Scientist: The target is a GYD domain-containing protein from Natrialbaceae, possibly just one domain of it. The site is a glutamate-rich patch spanning helix, loop and strands, and the binder is a nanobody.

Target: MPTYVTLWQYTQQGAQTIRESPERINRIEERFAEVGGELREFYMLMGRYDTITISEFPDDETAAQAILSVTEDGNVSSETSKAFSRESTRALLDGLP

Starting nanobody: EVQLVESGGGLVQPGGSLRLSCAASGFTFRDFAMSWVRQAPGKGLEWIGRISSDGDTEYNPSLKSLVTISRDNSKNTLYLQMNSLRAEDTATYYCARLSTVSRRAYYWGQGTTVTVSS

The predicted pose of the binder on its target:
């Protein structure tokens, strides 16, 4: 499955209720699994971004819908990149025109 | 897509042994902890045990002496060895892939049925 890296920032609402974050993460993992995706990694960050996730989804549309469903809750904003493994990167570079 | 396909079920006599297999595809098998669960007819799910990506095992204490979980990462296959089978071991047996974040089971197969009967 394709891999996605998402950087999250707490909104004012998310920061004010930050102690609920562990339970919110559990619900996000469950939502991702329900659409055939998977939360692979989670870290809390110190800096410009507040958390990072590594996720897998069947396709870009599913990933976009899953991430939008999370931002719709109003606790975070997101920046998402489609990501390529070391193995996939080699294949991409070998196939350059 | 993640696929898990159990096999090796069937009819076995009491006191017998059986080895179940779970063929995994659609993901990097060696990166995931795996689990076996079973469901006897008319009963809820019963956890059998788990195996980590590096081969460490943990078992349901009531089944520990009767079962062995192993994996072959080169074949993308999970195994369950069961010994000294009794009629109460009659069940559908499922393999499951555990989440890397929560270790909950969100993906599992359709199961293979084991019947212990004389």
């Amino acid at each position: 499955m394709p891999t996605y890296v998402t950087l999250w920032q707490y909104t004012q609402q998310g920061a004010q209720t930050i102690r609920e974050s562990p339970e919110r993460i559990n619900r996000i993992e469950e939502r991702f699994a329900e659409v055939g995706g998977e939360l692979r990694e989670f870290y809390m960050l110190m800096g410009r971004y507040d958390t990072i996730t590594i996720s897998e989804f069947p396709d870009d549309e599913t990933a976009a819908q899953a991430i939008l469903s999370v931002t719709e809750d109003g606790n975070v904003s997101s920046e998402t990149s489609k990501a390529f493994s070391r193995e996939s990167t080699r294949a991409l570079l070998d196939g350059l025109p | 897509e993640v696929q898990l396909v159990e096999s090796g079920g069937g009819l076995v006599q009491p006191g017998g042994s059986l080895r179940l297999s779970c063929a995994a595809s659609g993901f990097t098998f060696r990166d995931f902890a795996m689990s076996w669960v079973r469901q006897a007819p008319g009963k809820g799910l019963e956890w059998i045990g788990r195996i980590s990506s590096d081969g460490d095992t943990e078992y349901n204490p009531s089944l520990k002496s009767l079962v062995t979980i192993s994996r072959d990462n080169s074949k993308n296959t999970l195994y369950l060895q069961m010994n000294s089978l009794r009629a109460e071991d009659t069940a559908t047996y499922y393999c499951a892939r555990l989440s890397t974040v929560s270790r909950r089971a969100y993906y599992w197969g359709q199961g293979t049925t084991v019947t212990v009967s004389s």

Colleague: Every structure and binding outcome here comes from prediction, not measurement. Numbering is sequential along each chain, with no antibody scheme. At the start, the binder's CDR1 meets the target's strand residues E38 and R40, while CDR3 reaches from that strand to the helix carrying E29, E30 and A33.

Scientist: The first candidate has V101I and Y106H, both in CDR3. V101 rests on the target's L39, R40 and E41, and Y106 on E29, E30 and A33. What would you anticipate for binding?

Colleague: A predicted decline. No reliable pose emerges, so contacts cannot tell us which swap is responsible.

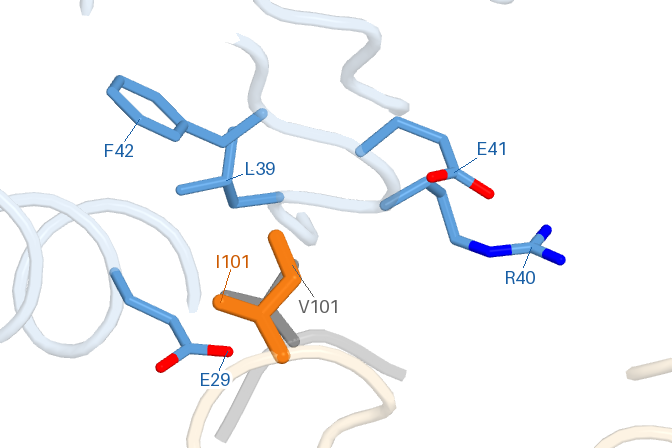
V101I is shown by target L39, R40 and E41, with the old side chain gray, the new one orange and target residues blue. Only one of the repeated predictions is pictured each time, with dashes for its possible hydrogen bonds; some don't hold up in repeat predictions, and the text doesn't count them.

Scientist: Does Y106H with Y107N improve the fit? Y106 lies on the target's helix, and Y107 hydrogen-bonds to the backbone of its loop residue G37.

Colleague: No, predicted binding worsens, and the binder has no convincing placement. Shrinking two neighbouring aromatics may remove too much contact surface.

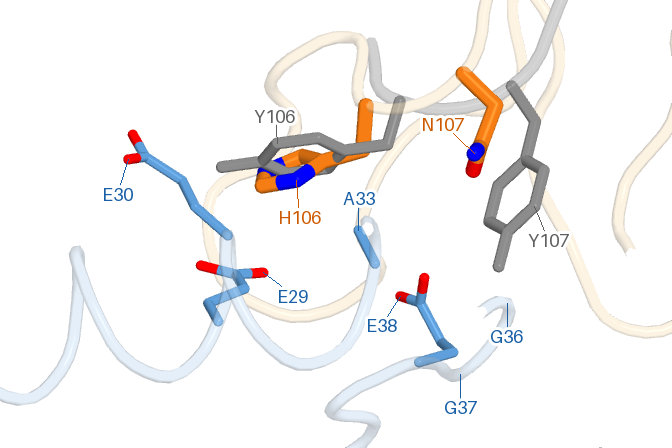
Y106H and Y107N are shown with target E29, E30, A33 and G37.

Scientist: True or false: F32T with Y106F would favor binding. In CDR1, F32 leans on the target's E38 and R40, while Y106 covers the helix.

Colleague: False; the pair is predicted to disfavor it. Without a dependable pose the cause is unclear, and the start remains the best design so far.

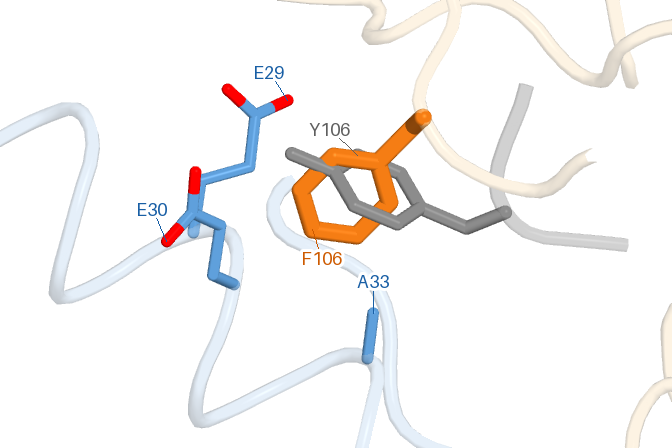
Y106F is shown beside target E29, E30 and A33.

Scientist: Y106L alone replaces the ring lying against the target's E29, E30 and A33. Is this candidate predicted to bind more strongly?

Colleague: Yes, it appears to, and the swap is kept. L106 touches E29, and the binder's R104 gains a salt bridge to E29, plus packing and a backbone hydrogen bond with target N26. The binder loses D31's salt bridge to R40, F32's contact with E38 and Y107's bond to G37. Perhaps the smaller side chain lets CDR3 settle toward the helix.

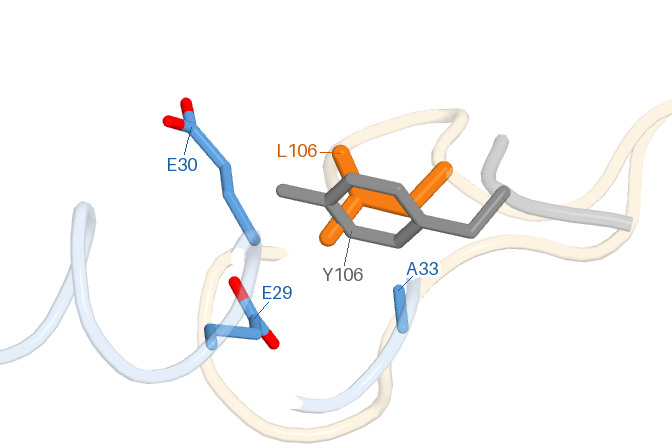
Y106L is shown against target E29, E30 and A33.

Scientist: The binder's F32 now touches only the target's R40. What would you expect from F32R?

Colleague: Weaker predicted binding than the best design so far, with no trustworthy pose. A positive charge beside R40 could be a cost, though no contacts confirm that.

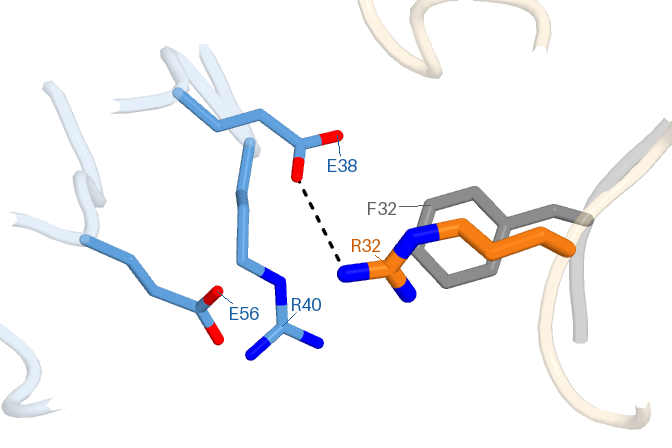
F32R is shown near target E38, R40 and E56.

Scientist: In CDR3, S99 hydrogen-bonds to the target's E29. Does S99G improve complementarity?

Colleague: No, modelled binding worsens sharply, and the placement becomes uncertain. Glycine removes the hydroxyl and loosens the backbone, which this version of the interface may be unable to afford.

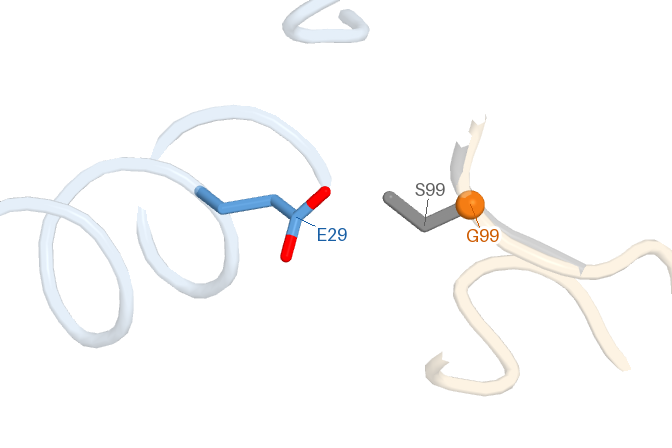
S99G is shown near target E29, with the variant laid onto the earlier design's pose.

Scientist: True or false: F32R with Y107W would favor binding. F32 sits against the target's R40, and Y107 now against A33 and E38.

Colleague: True in the prediction, and both carry forward. R32 forms a salt bridge with E38 and lies against R40 despite their like charges. W107 keeps the A33 and E38 contacts, and the binder's S102 adds a backbone hydrogen bond to target E29. Since F32R alone loses ground, tryptophan makes the difference here, possibly because its broader ring steadies a pose in which arginine can pair.

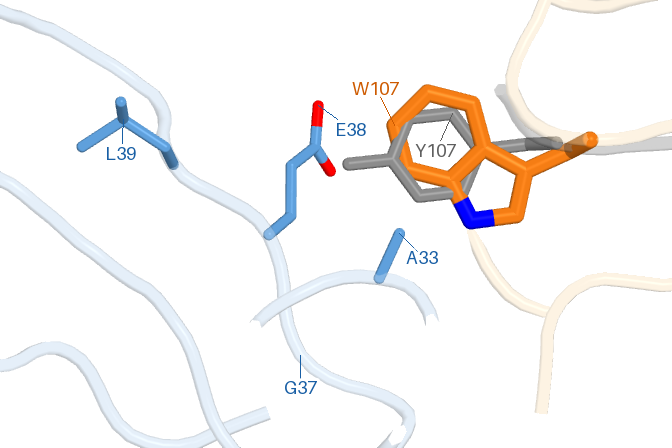
Y107W is shown with target A33, G37, E38 and L39.

Scientist: Next come S53D and T100S. S53, in CDR2, has no stable target contact, while T100, in CDR3, hydrogen-bonds to the backbone of the target's R40. Is stronger binding predicted?

Colleague: Yes, and this becomes the best design so far. S100 hydrogen-bonds to E38 and R40 and nestles against R40. The binder's R32 adds packing against E38, and its V101 a backbone hydrogen bond to target E29. D53 makes no lasting contact, so the contacts point toward the slimmer serine, but neither swap is tested alone.

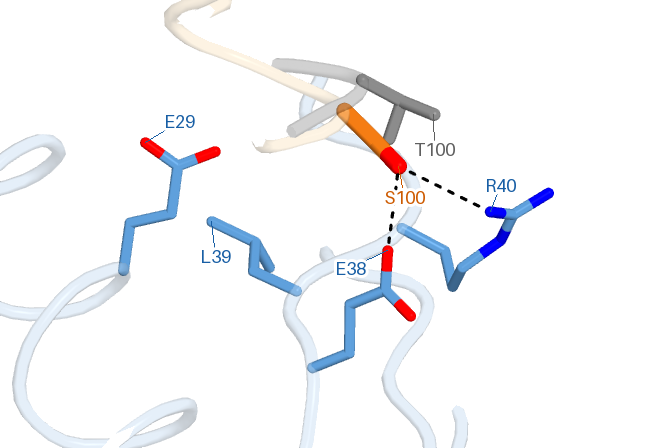
T100S is shown among target E29, E38, L39 and R40.

Scientist: What would you anticipate from S100K with L106K? S100 bonds to the target's E38 and R40, and L106 touches E29 and E30.

Colleague: A steep predicted decline, with no credible pose. Lysines look attractive near glutamates, but one or both may be too long or too costly to bury.

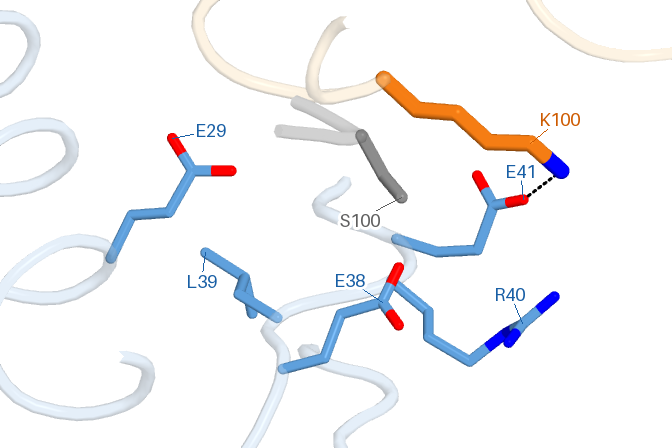
S100K is shown near target E29, E38 and R40.

Scientist: Does R104N with L106H improve the fit? R104 contacts the target's N26 and forms salt bridges with E29 and E30, the glutamates that L106 also touches.

Colleague: No, computed binding is far worse, and no clear pose results. Losing a positive charge at the acidic helix is a plausible cause, though histidine may contribute.

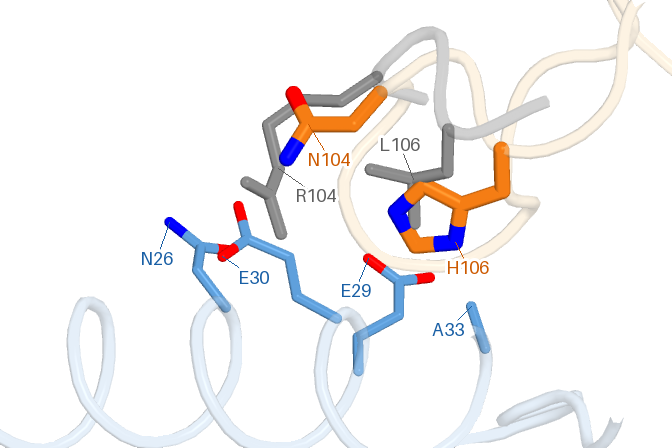
R104N and L106H are shown with target N26, E29, E30 and A33.

Scientist: The binder's R32 now pairs with the target's E38 and E56 while lying against R40. True or false: R32Y would favor binding.

Colleague: False; it is predicted to disfavor it strongly. The binder cannot be placed reliably, perhaps because neutral tyrosine replaces neither salt bridge.

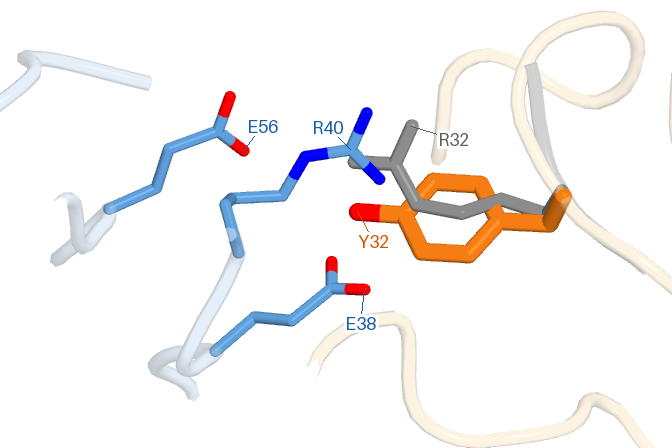
R32Y is shown by target E38, R40 and E56, with the variant overlaid on the earlier design's pose.

Scientist: Suppose R32Y comes with S99G. R32 has those salt bridges, and S99 touches and hydrogen-bonds to the target's E29. Is that candidate predicted to bind more strongly?

Colleague: No, it appears weaker than the best design so far. Y32 hydrogen-bonds to target E38 and R40, and G99 only grazes E29. The binder's S102 gains contact with N26, and its R104 trades a backbone bond with N26 for a salt bridge to E23. S100 loses its bonds to E38 and R40, which may compound the loss of arginine's charge.

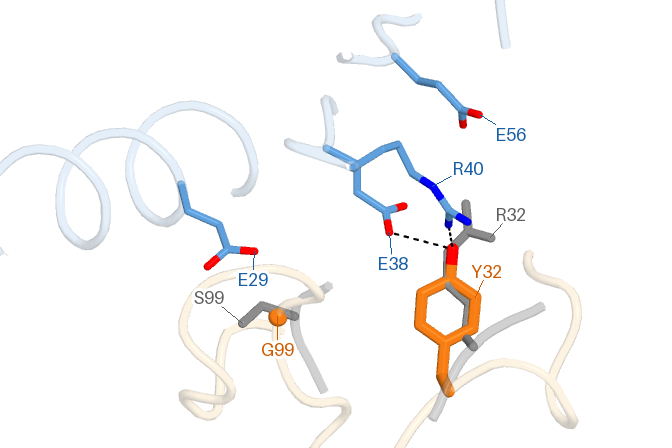
R32Y and S99G are shown with target E29, E38, R40 and E56.

Scientist: And S99G alone, giving up serine's bond to the target's E29 with R32 in place? What would you expect?

Colleague: A predicted improvement, so G99 stays. It scarcely reaches E29. The binder's R104 gains a salt bridge to target E23 while losing its bridge to E29, its packing against E30 and its bond to the N26 backbone. The same swap was very costly before, so the substitutions adopted since may anchor the binder enough for a flexible loop to be useful.

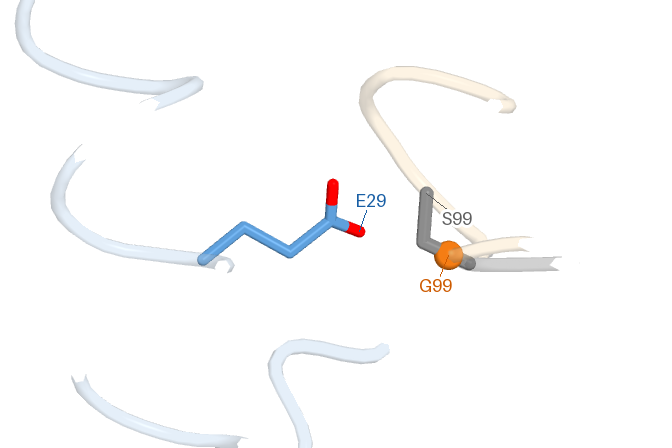
S99G is shown next to target E29.

Scientist: Does R32Y with G99A improve complementarity? R32 bridges the target's E38 and E56, and G99 hardly meets E29.

Colleague: No, predicted binding worsens. Y32 rests on E38 and hydrogen-bonds to it and to target R40, while the binder's A99 and V101 press against E29. The extra packing apparently cannot offset the lost salt bridges, although alanine's own effect is unresolved.

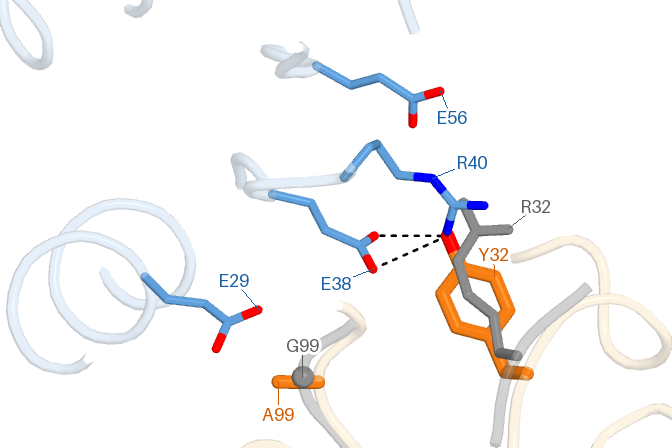
R32Y and G99A are shown beside target E29, E38, R40 and E56.

Scientist: True or false: R32F, restoring the original ring in place of the arginine pairing with the target's E38 and E56, would favor binding.

Colleague: False; modelled binding falls a long way, with no settled pose. Phenylalanine offers neither charge nor side-chain hydrogen bonds, and the interface now seems to depend on arginine here.

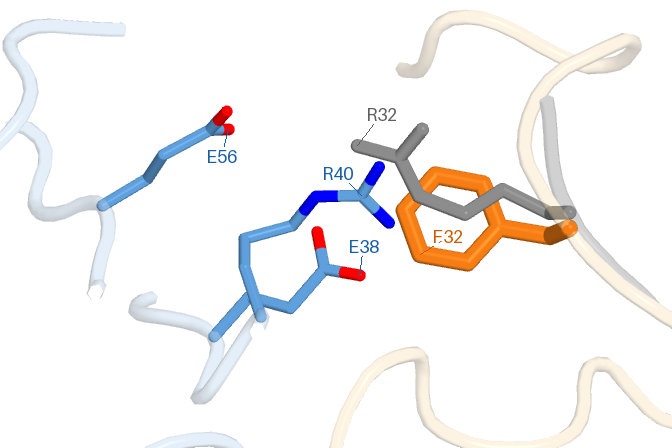
R32F is shown near target E38, R40 and E56, with the variant placed on the earlier design's pose.

Scientist: At the base of CDR3, R97 forms a salt bridge with the target's E38. Is R97N predicted to bind more strongly?

Colleague: No, it appears far weaker. N97 has no persistent target contact. The binder's R32 also loses its E38 bridge and R40 contact, gaining a bond to the backbone of target G37. Asparagine is short and neutral, and the wider disruption suggests that R97 helps organize this region.

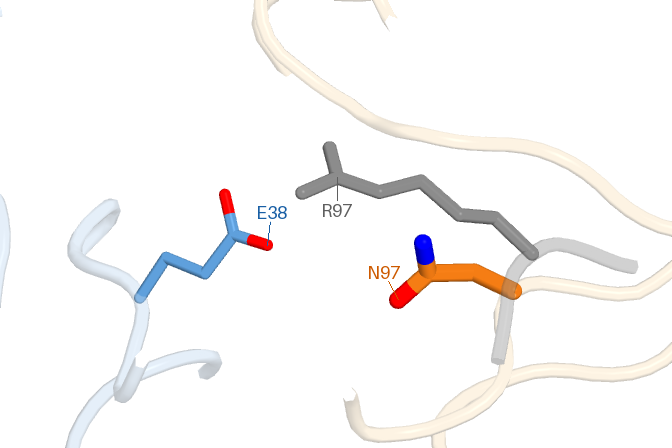
R97N is shown with target E38.

Scientist: The binder's L106 now sits against the target's E29 and A33. What would you anticipate from returning to tyrosine with L106Y?

Colleague: A large predicted decline. Y106 hydrogen-bonds to target E29 and the N26 backbone and lies against E29 and E30, and the binder's S100 gains a backbone bond to E38. However, R32's packing and S100's hydrogen bond with target R40 disappear, as does R104's salt bridge to E30. The bulky ring probably makes its own bonds at the expense of more useful ones.

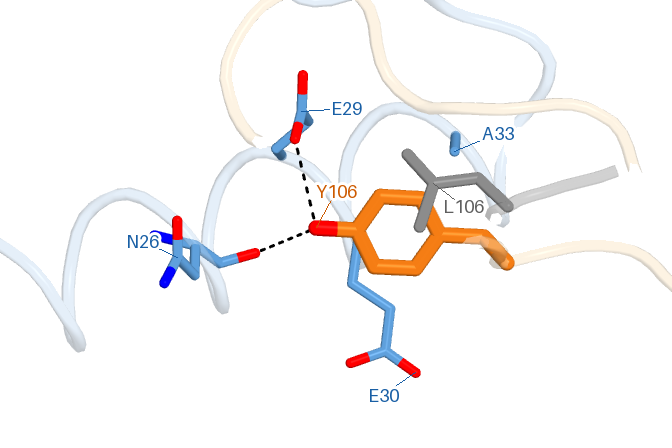
L106Y is shown against target N26, E29, E30 and A33.

Scientist: Which design comes out best overall?

Colleague: The one carrying F32R, S53D, S99G, T100S, Y106L and Y107W. Its predicted binding is far better than the start's, and its interface is modelled with confidence.

Final nanobody: EVQLVESGGGLVQPGGSLRLSCAASGFTFRDRAMSWVRQAPGKGLEWIGRISDDGDTEYNPSLKSLVTISRDNSKNTLYLQMNSLRAEDTATYYCARLGSVSRRALWWGQGTTVTVSS

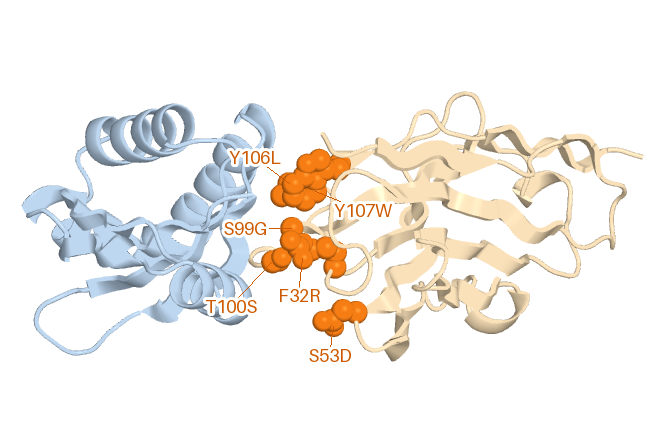
The final complex is shown with the target pale blue, the binder pale orange and side chains that differ from the start as orange spheres.

Scientist: So what does this target want from a binder?

Colleague: The predictions favor well-placed arginines facing its glutamates: binder R32 with E38 and E56, R97 with E38, and R104 with E23 and E30. In the middle of CDR3 they favor compact residues. S100, V101 and S102 all make backbone hydrogen bonds to target E29, while S100 also bonds to E38 and R40, and V101 rests on L39, E41 and F42. Hydrophobic leucine at 106 and tryptophan at 107 cover the target's A33.

The predictions argue against removing those arginines, restoring tyrosine at 106, or putting lysines at both 100 and 106 simply because the site is acidic. Context matters too: arginine at 32 is favored only in designs with W107, and glycine at 99 only once the other swaps are in place, so a swap that fails in one background can be worth revisiting in another.